We begin with a 63-residue minibinder and its target, a rhodanese-like domain-containing protein from Cytophagales.

The target: MKTIRFYFAFFLLLINIAAWAQDAPKNLNAQQAAQLLQTDKGIVVLDVRTPAEFQGGHLKNAVNIDYKAADFEQQLAKLDHSKPYLVHCAVGGRSTKTLPVLQKLGFQNVRHLDGGIQAWQQAGLPVVK

The starting binder: LKEAKEAFKKASKALFEEVQKFAKENIDDDEAQELAAKINQEVIAYQQKMDKLFEKLEKLEQQ

Computed backbone of the complex, before any changes:
């Protein structure tokens, strides 16, 4: 029964590919994001707000790349795509639009802060200047 | 005093959440995103100011 074993092995391979392609949820609330940052110090916080917004208060050690910059995608391309990222903006709009750009650029581990830095602040979590 | 503090926290949280909902429902509208961010920035700032004031009043009440 060679053909039955062959279909079974192929079916198991397809199941593993599908499970691997359905990675963990990438959208975190503020508490989940804070816990993630506390447990994994290698995560890069990517803040896609304007420089003025960033200077008014940002997450500790955040990298600021302005979503509205004419060379936004070129600046993203210079980042290390193998590192894990947590991407946010003020309320989630600009950062949500950034996710497909990061996927296109080959970023391998991207998470999103749902509701942006304002949700972070509403949860009582700290910012720096 | 405790009841007034909790009423403020409940009302300001409800406003914050409604504005965030509006922003999520209008993710492709730049003006909606900017206005929602402005409103909730003011809500957060006011919540922080009021928390400090309530803390001071609570300390005076304990005297």

All structures and binding effects here are computed predictions, and experiments could disagree.

The binder meets the target with two helices and their connecting loop. From the first helix, Phe16 rests against target Gln118, Ala119 and Gln122, Gln20 hydrogen-bonds to the backbone of target Gly115, Ala23 touches target Val91, and Lys24 forms a salt bridge with target Asp114. In the loop, Ile27 lies against target Gly93 and Thr96, its backbone bonding to Lys97.

Along the second helix, Asp30 and Glu34 pair with target Lys97 and Lys68, respectively, and Gln33 bonds to the backbone of target Gly93. Further on, the backbone of Ala37 bonds to target Gln118, Ile44 leans on target Gln118 and Gln121, and Gln47 bonds to target Gln122.

Each candidate makes a few swaps in the best binder so far, the incumbent, and is compared with it.

## Candidate 1

L15F+A23V+I27P is predicted to be severely damaging, with no reliable placement on the target. Valine may crowd target Val91, while proline constrains the loop beside target Gly93 and Thr96. Binder Leu15 has no lasting contact to lose. We keep the starting design.

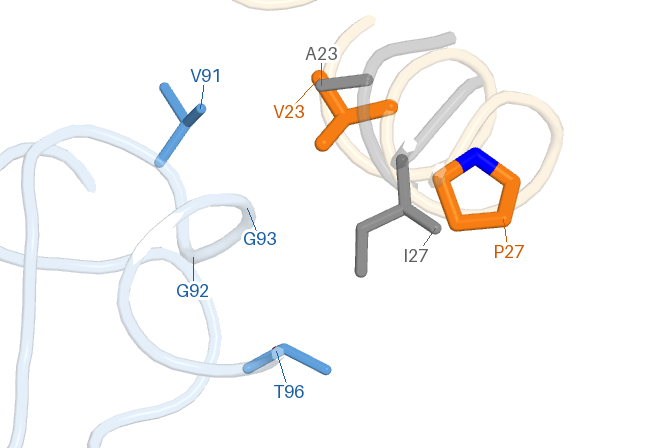
I27P and A23V near target Val91, Gly93 and Thr96, with old side chains gray, new ones orange and target residues blue. Dashes in these pictures mark polar contacts in a single prediction; some don't hold up in repeat predictions, and the text doesn't count them.

## Candidate 2

For Q20T+Q33R+I44L, the prediction is strongly damaging, and the binding geometry is uncertain. Both replaced glutamines bond to the target's backbone. Threonine may be too short to reach target Gly115, and arginine would bring positive charge near target Arg94 and Lys97.

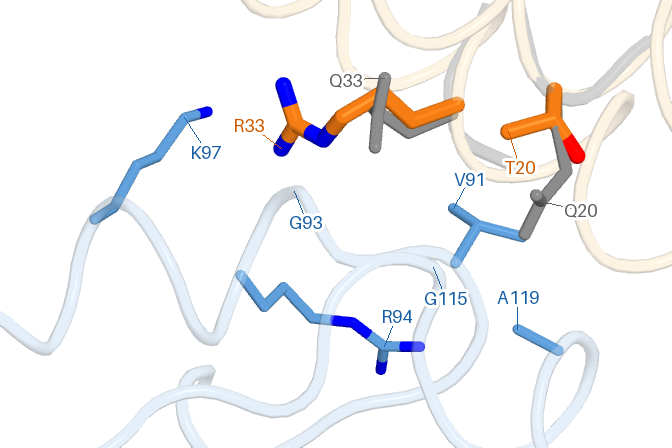
Q33R and Q20T, overlaid on the earlier pose, near target Gly93, Arg94, Lys97 and Gly115.

## Candidate 3

I27W+I44L is predicted to be advantageous and becomes the incumbent. Binder Trp27 lies against target Thr96 and Lys97, giving up isoleucine's Gly93 contact and backbone bond to Lys97. Binder Leu44 keeps target Gln118 and Gln121 and adds Gln122. A broad ring can cover the hydrocarbon stretch of a lysine, and leucine branches further out than isoleucine, so either swap could improve the fit.

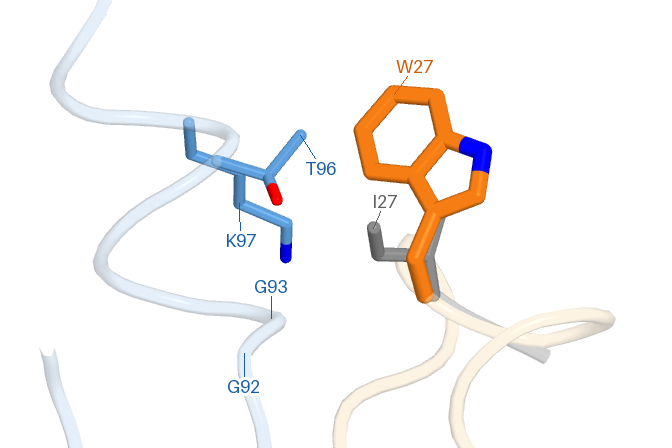
I27W beside target Gly93, Thr96 and Lys97.

## Candidate 4

Q33D+K38E+V43I comes out as highly damaging in the prediction, without a dependable bound structure. Of the replaced residues, only Gln33 has a steady partner, target Gly93. The other swaps could act through the binder's charge or helix packing, so the cause stays open.

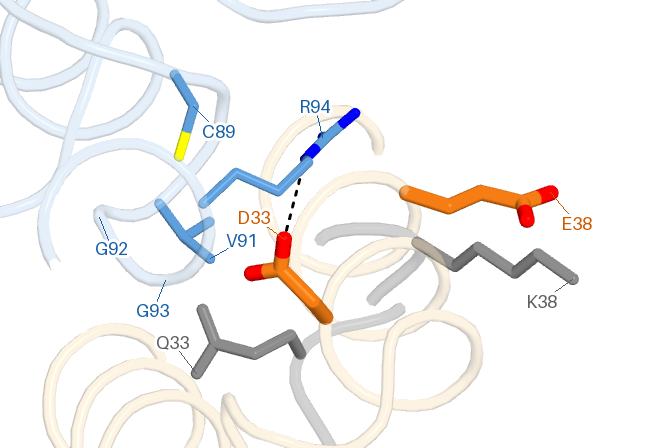
Q33D and K38E with target Val91, Gly93 and Arg94.

## Candidate 5

The pair W27L+V43H is predicted to be severely damaging, and its position on the target is unresolved. Leucine offers target Thr96 and Lys97 less surface than tryptophan does. Binder Val43 has no stable target contact, though a polar histidine there might disturb the binder itself.

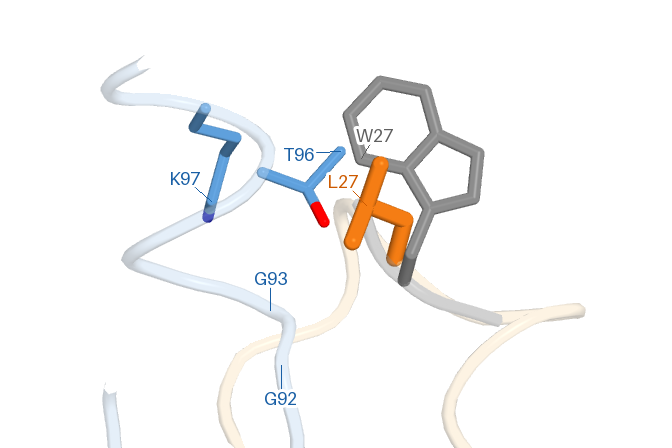
W27L beside target Gly93, Thr96 and Lys97.

## Candidate 6

D28E+N40S is predicted to be damaging, so the incumbent stays. Both positions go from glancing contacts to firmer ones: Glu28 makes a backbone hydrogen bond to target Lys97, and Ser40 sits against target Gln118. Elsewhere, however, the backbone bond to target Gln118 passes from binder Ala37 to Gln41, and binder Leu44 loses target Gln118 and Gln122. The second helix may have shifted at a cost that exceeds the local gains.

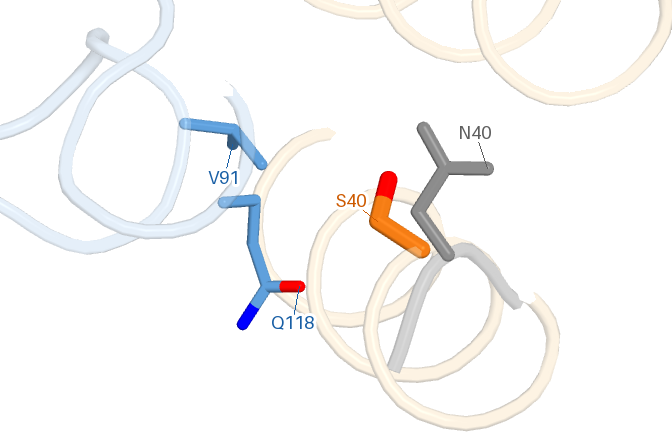
N40S near target Val91 and Gln118.

## Candidate 7

With L15R+D28E+E34D, the predicted effect is advantageous, and all three swaps carry forward. Binder Glu28 again makes a backbone bond to target Lys97, which aspartate only brushes. Binder Asp34 grazes target Lys68, where the outgoing incumbent's Glu34 has no steady contact, and position 15 stays off the interface. The new bond may contribute, but these modest contact changes don't identify the cause.

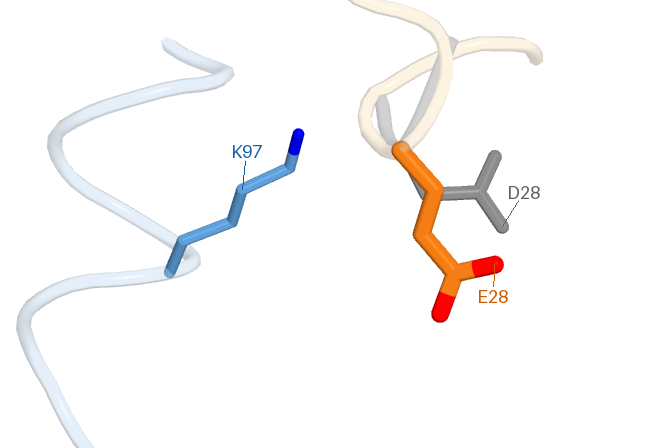
D28E beside target Lys97.

## Candidate 8

K24R+A37E+L44F is predicted to be very damaging, leaving no trustworthy complex. Each swap enlarges an interface residue. Arginine keeps the charge facing target Asp114 but alters its geometry, glutamate puts bulk and charge where the binder's backbone meets target Gln118, and phenylalanine may overfill leucine's place against the target's glutamines.

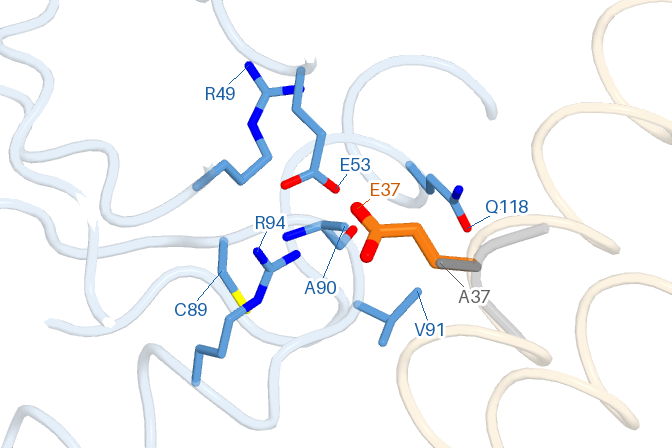
A37E, overlaid on the earlier pose, near target Arg49, Glu53, Ala90, Arg94 and Gln118.

## Candidate 9

The prediction for N40Q+L44I is damaging, and we set it aside. Binder Gln40 makes fuller contact with target Gln118 than asparagine does, but Ile44 loses target Gln122, and binder Gln20 loses its bond to target Gly115. As in candidate 6, more contact at position 40 comes with losses elsewhere.

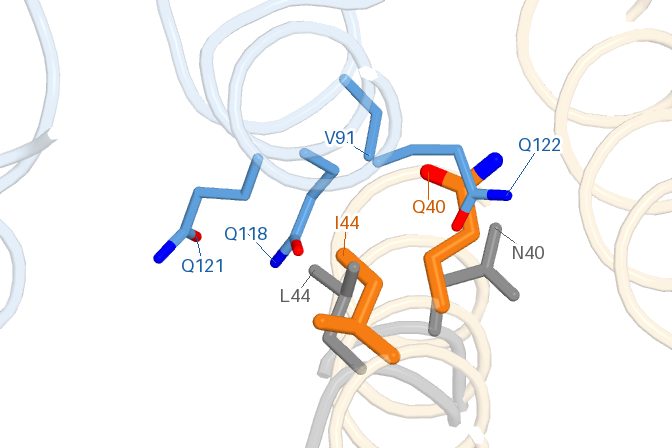
L44I and N40Q with target Gln118, Gln121 and Gln122.

## Candidate 10

Q33D+Q41Y is predicted to be strongly advantageous, giving us a new incumbent. Binder Asp33 gives up glutamine's contact with target Val91, keeps the bond to Gly93 and adds a salt bridge with Arg94. Where binder Gln41 only skims target Gln118 and Gln121, Tyr41 lies against target Glu53, Ala90 and Gln118 and hydrogen-bonds to Arg49 and Glu53.

Tyrosine seems suited to this patch, offering a ring for packing and a hydroxyl that can both donate and accept. Neither swap is isolated, though, and candidate 4 shows that Q33D does not guarantee a gain.

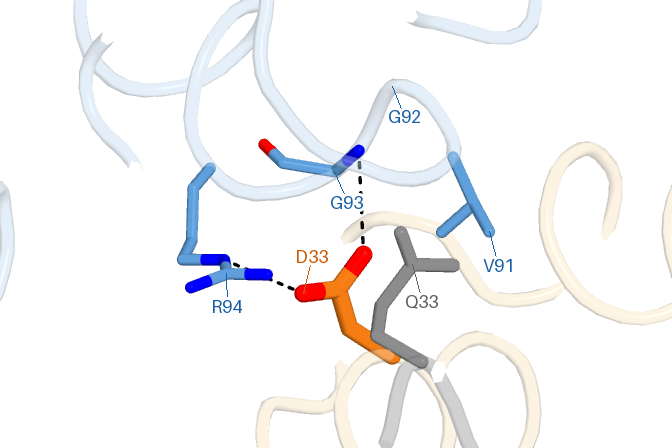
Q33D beside target Val91, Gly93 and Arg94.

## Candidate 11

Together, K24H+W27L are predicted to be severely damaging, with no settled binding arrangement. Histidine is shorter than lysine and mostly neutral, so it probably pairs poorly with target Asp114. Leucine again removes the ring that covers target Thr96 and Lys97.

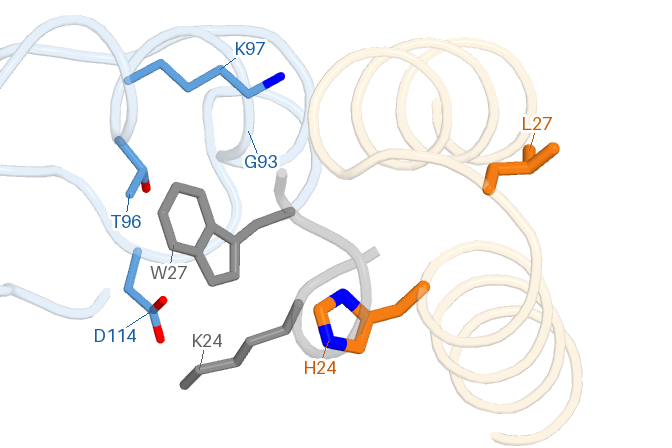
W27L and K24H, overlaid on the earlier pose, near target Thr96, Lys97 and Asp114.

## Candidate 12

W27Y+N40L has a highly damaging predicted effect, and the binder cannot be placed reliably. Tyrosine is aromatic but may not reproduce tryptophan's fit against target Thr96 and Lys97. Leucine, meanwhile, puts a nonpolar group where asparagine lightly touches target Gln118.

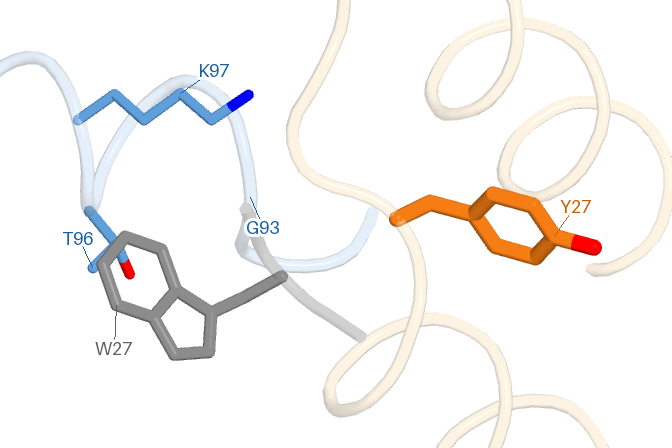
W27Y, overlaid on the earlier pose, beside target Gly93, Thr96 and Lys97.

## Candidate 13

F16S+D33V is predicted to be strongly damaging. With no dependable structure, we can only infer why: serine removes the ring resting on target Gln118, Ala119 and Gln122, and valine's side chain can neither hydrogen-bond to target Gly93 nor pair with Arg94.

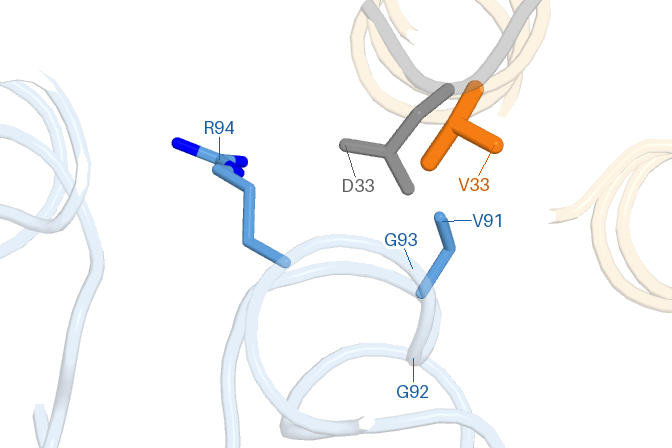
D33V, overlaid on the earlier pose, beside target Gly93 and Arg94.

## Candidate 14

For K13H+Q20I+Q47N, the computed outcome is severely damaging, and the interface is unresolved. Isoleucine lacks the amide that bonds to target Gly115, and asparagine may fall short of target Gln122. Binder Lys13 only grazes that same glutamine, making it a less obvious suspect.

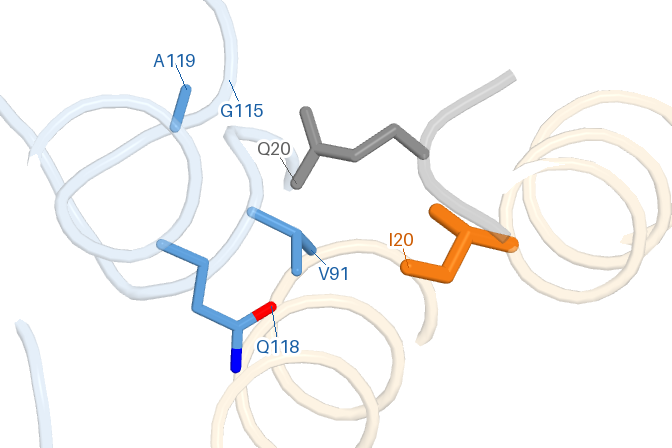
Q20I, overlaid on the earlier pose, near target Val91, Gly115 and Gln118.

## Candidate 15

A37E+Y41Q is predicted to be very damaging, with no convincing placement. Returning to glutamine removes the tyrosine that bonds to target Arg49 and Glu53. Yet earlier incumbents dock with Gln41, which casts suspicion on Glu37 too, perhaps through crowding or repulsion from target Glu53.

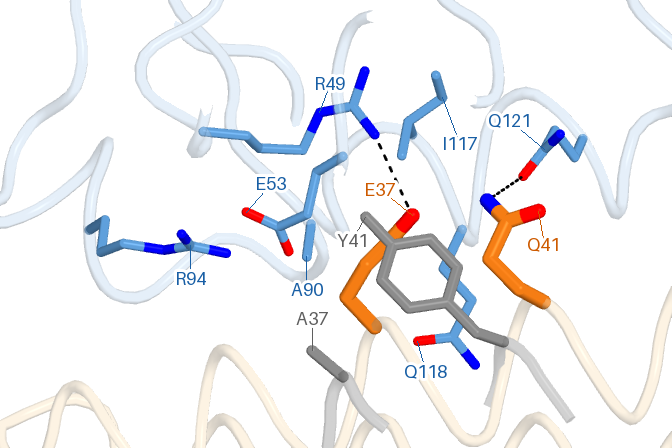
A37E and Y41Q among target Arg49, Glu53, Ala90 and Gln118.

## Candidate 16

The combination K24E+D33N+D34E is predicted to be severely damaging, and no clear complex emerges. All three swaps alter salt-bridging residues. Binder Glu24 would face target Asp114 with like charge, Asn33 has no charge to offer target Arg94, and Glu34 lengthens an aspartate that now pairs with target Lys68.

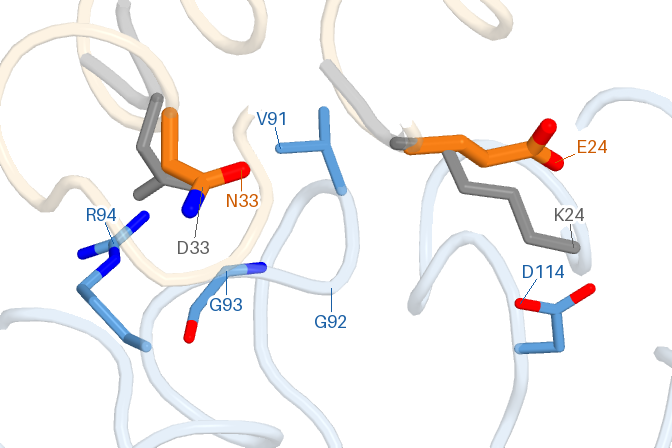
D33N and K24E, overlaid on the earlier pose, near target Gly93, Arg94 and Asp114.

## Candidate 17

F16V+D33E is modelled as strongly damaging, its binding geometry uncertain. Valine would cover less of the target helix around Ala119 than phenylalanine does. Glutamate keeps the negative charge but may be too long to engage target Gly93 and Arg94 together.

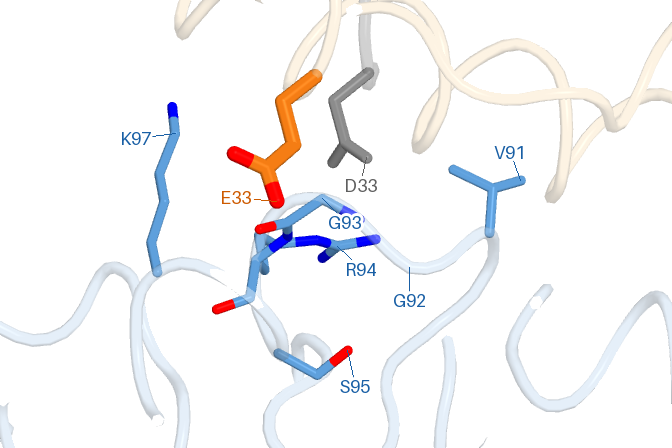
D33E, overlaid on the earlier pose, near target Gly93, Arg94 and Lys97.

## Candidate 18

D33A+A37S is predicted to be highly damaging, with no reliable bound arrangement. Alanine removes the carboxylate that engages target Gly93 and Arg94. Serine could keep the backbone bond to target Gln118, but it is more polar than alanine and favors a helix less. The incumbent stands.

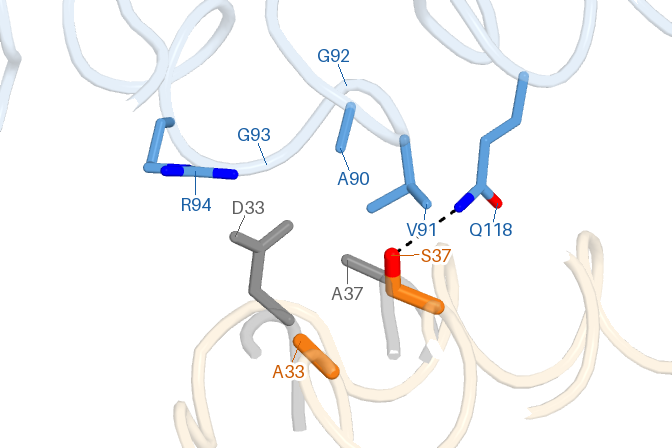
A37S and D33A near target Ala90, Gly93, Arg94 and Gln118.

## What this target wants

The best design overall is candidate 10, which carries L15R+I27W+D28E+Q33D+E34D+Q41Y+I44L and is predicted to be far better than the start.

Its sequence: LKEAKEAFKKASKARFEEVQKFAKENWEDDEADDLAAKINYEVLAYQQKMDKLFEKLEKLEQQ

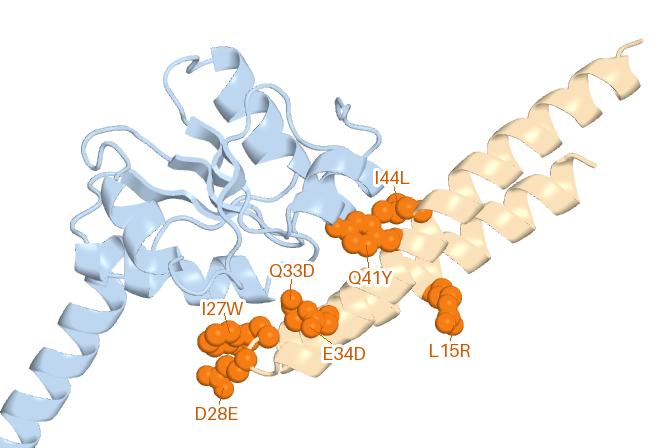
The final complex, with the target pale blue, the binder pale orange and side chains that differ from the start as orange spheres.

The swaps always come in groups, so preferences at single positions are inferences. The predictions most clearly favor a short acid at binder position 33, engaging target Gly93 and Arg94, together with tyrosine at 41, reaching target Arg49 and Glu53. For packing, they favor tryptophan at 27 against target Thr96 and Lys97, with phenylalanine at 16 and leucine at 44 on the target's glutamine-rich helix. Small alanines suit binder positions 23 and 37.

Around these, the favored design matches charges: binder Lys24 with target Asp114, binder Asp30 with target Lys97, and binder Asp34 with target Lys68. Its Gln20 and Gln47 hydrogen-bond to target Gly115 and Gln122, respectively, and its Glu28 adds a backbone bond to target Lys97.

On the binder, the predictions argue against shrinking the aromatics at 16, 27 and 41, enlarging Ala37, or replacing Gln20, Lys24 or Asp33. They also give no support to adding contact at position 40, where a local gain can come with losses across the rest of the interface.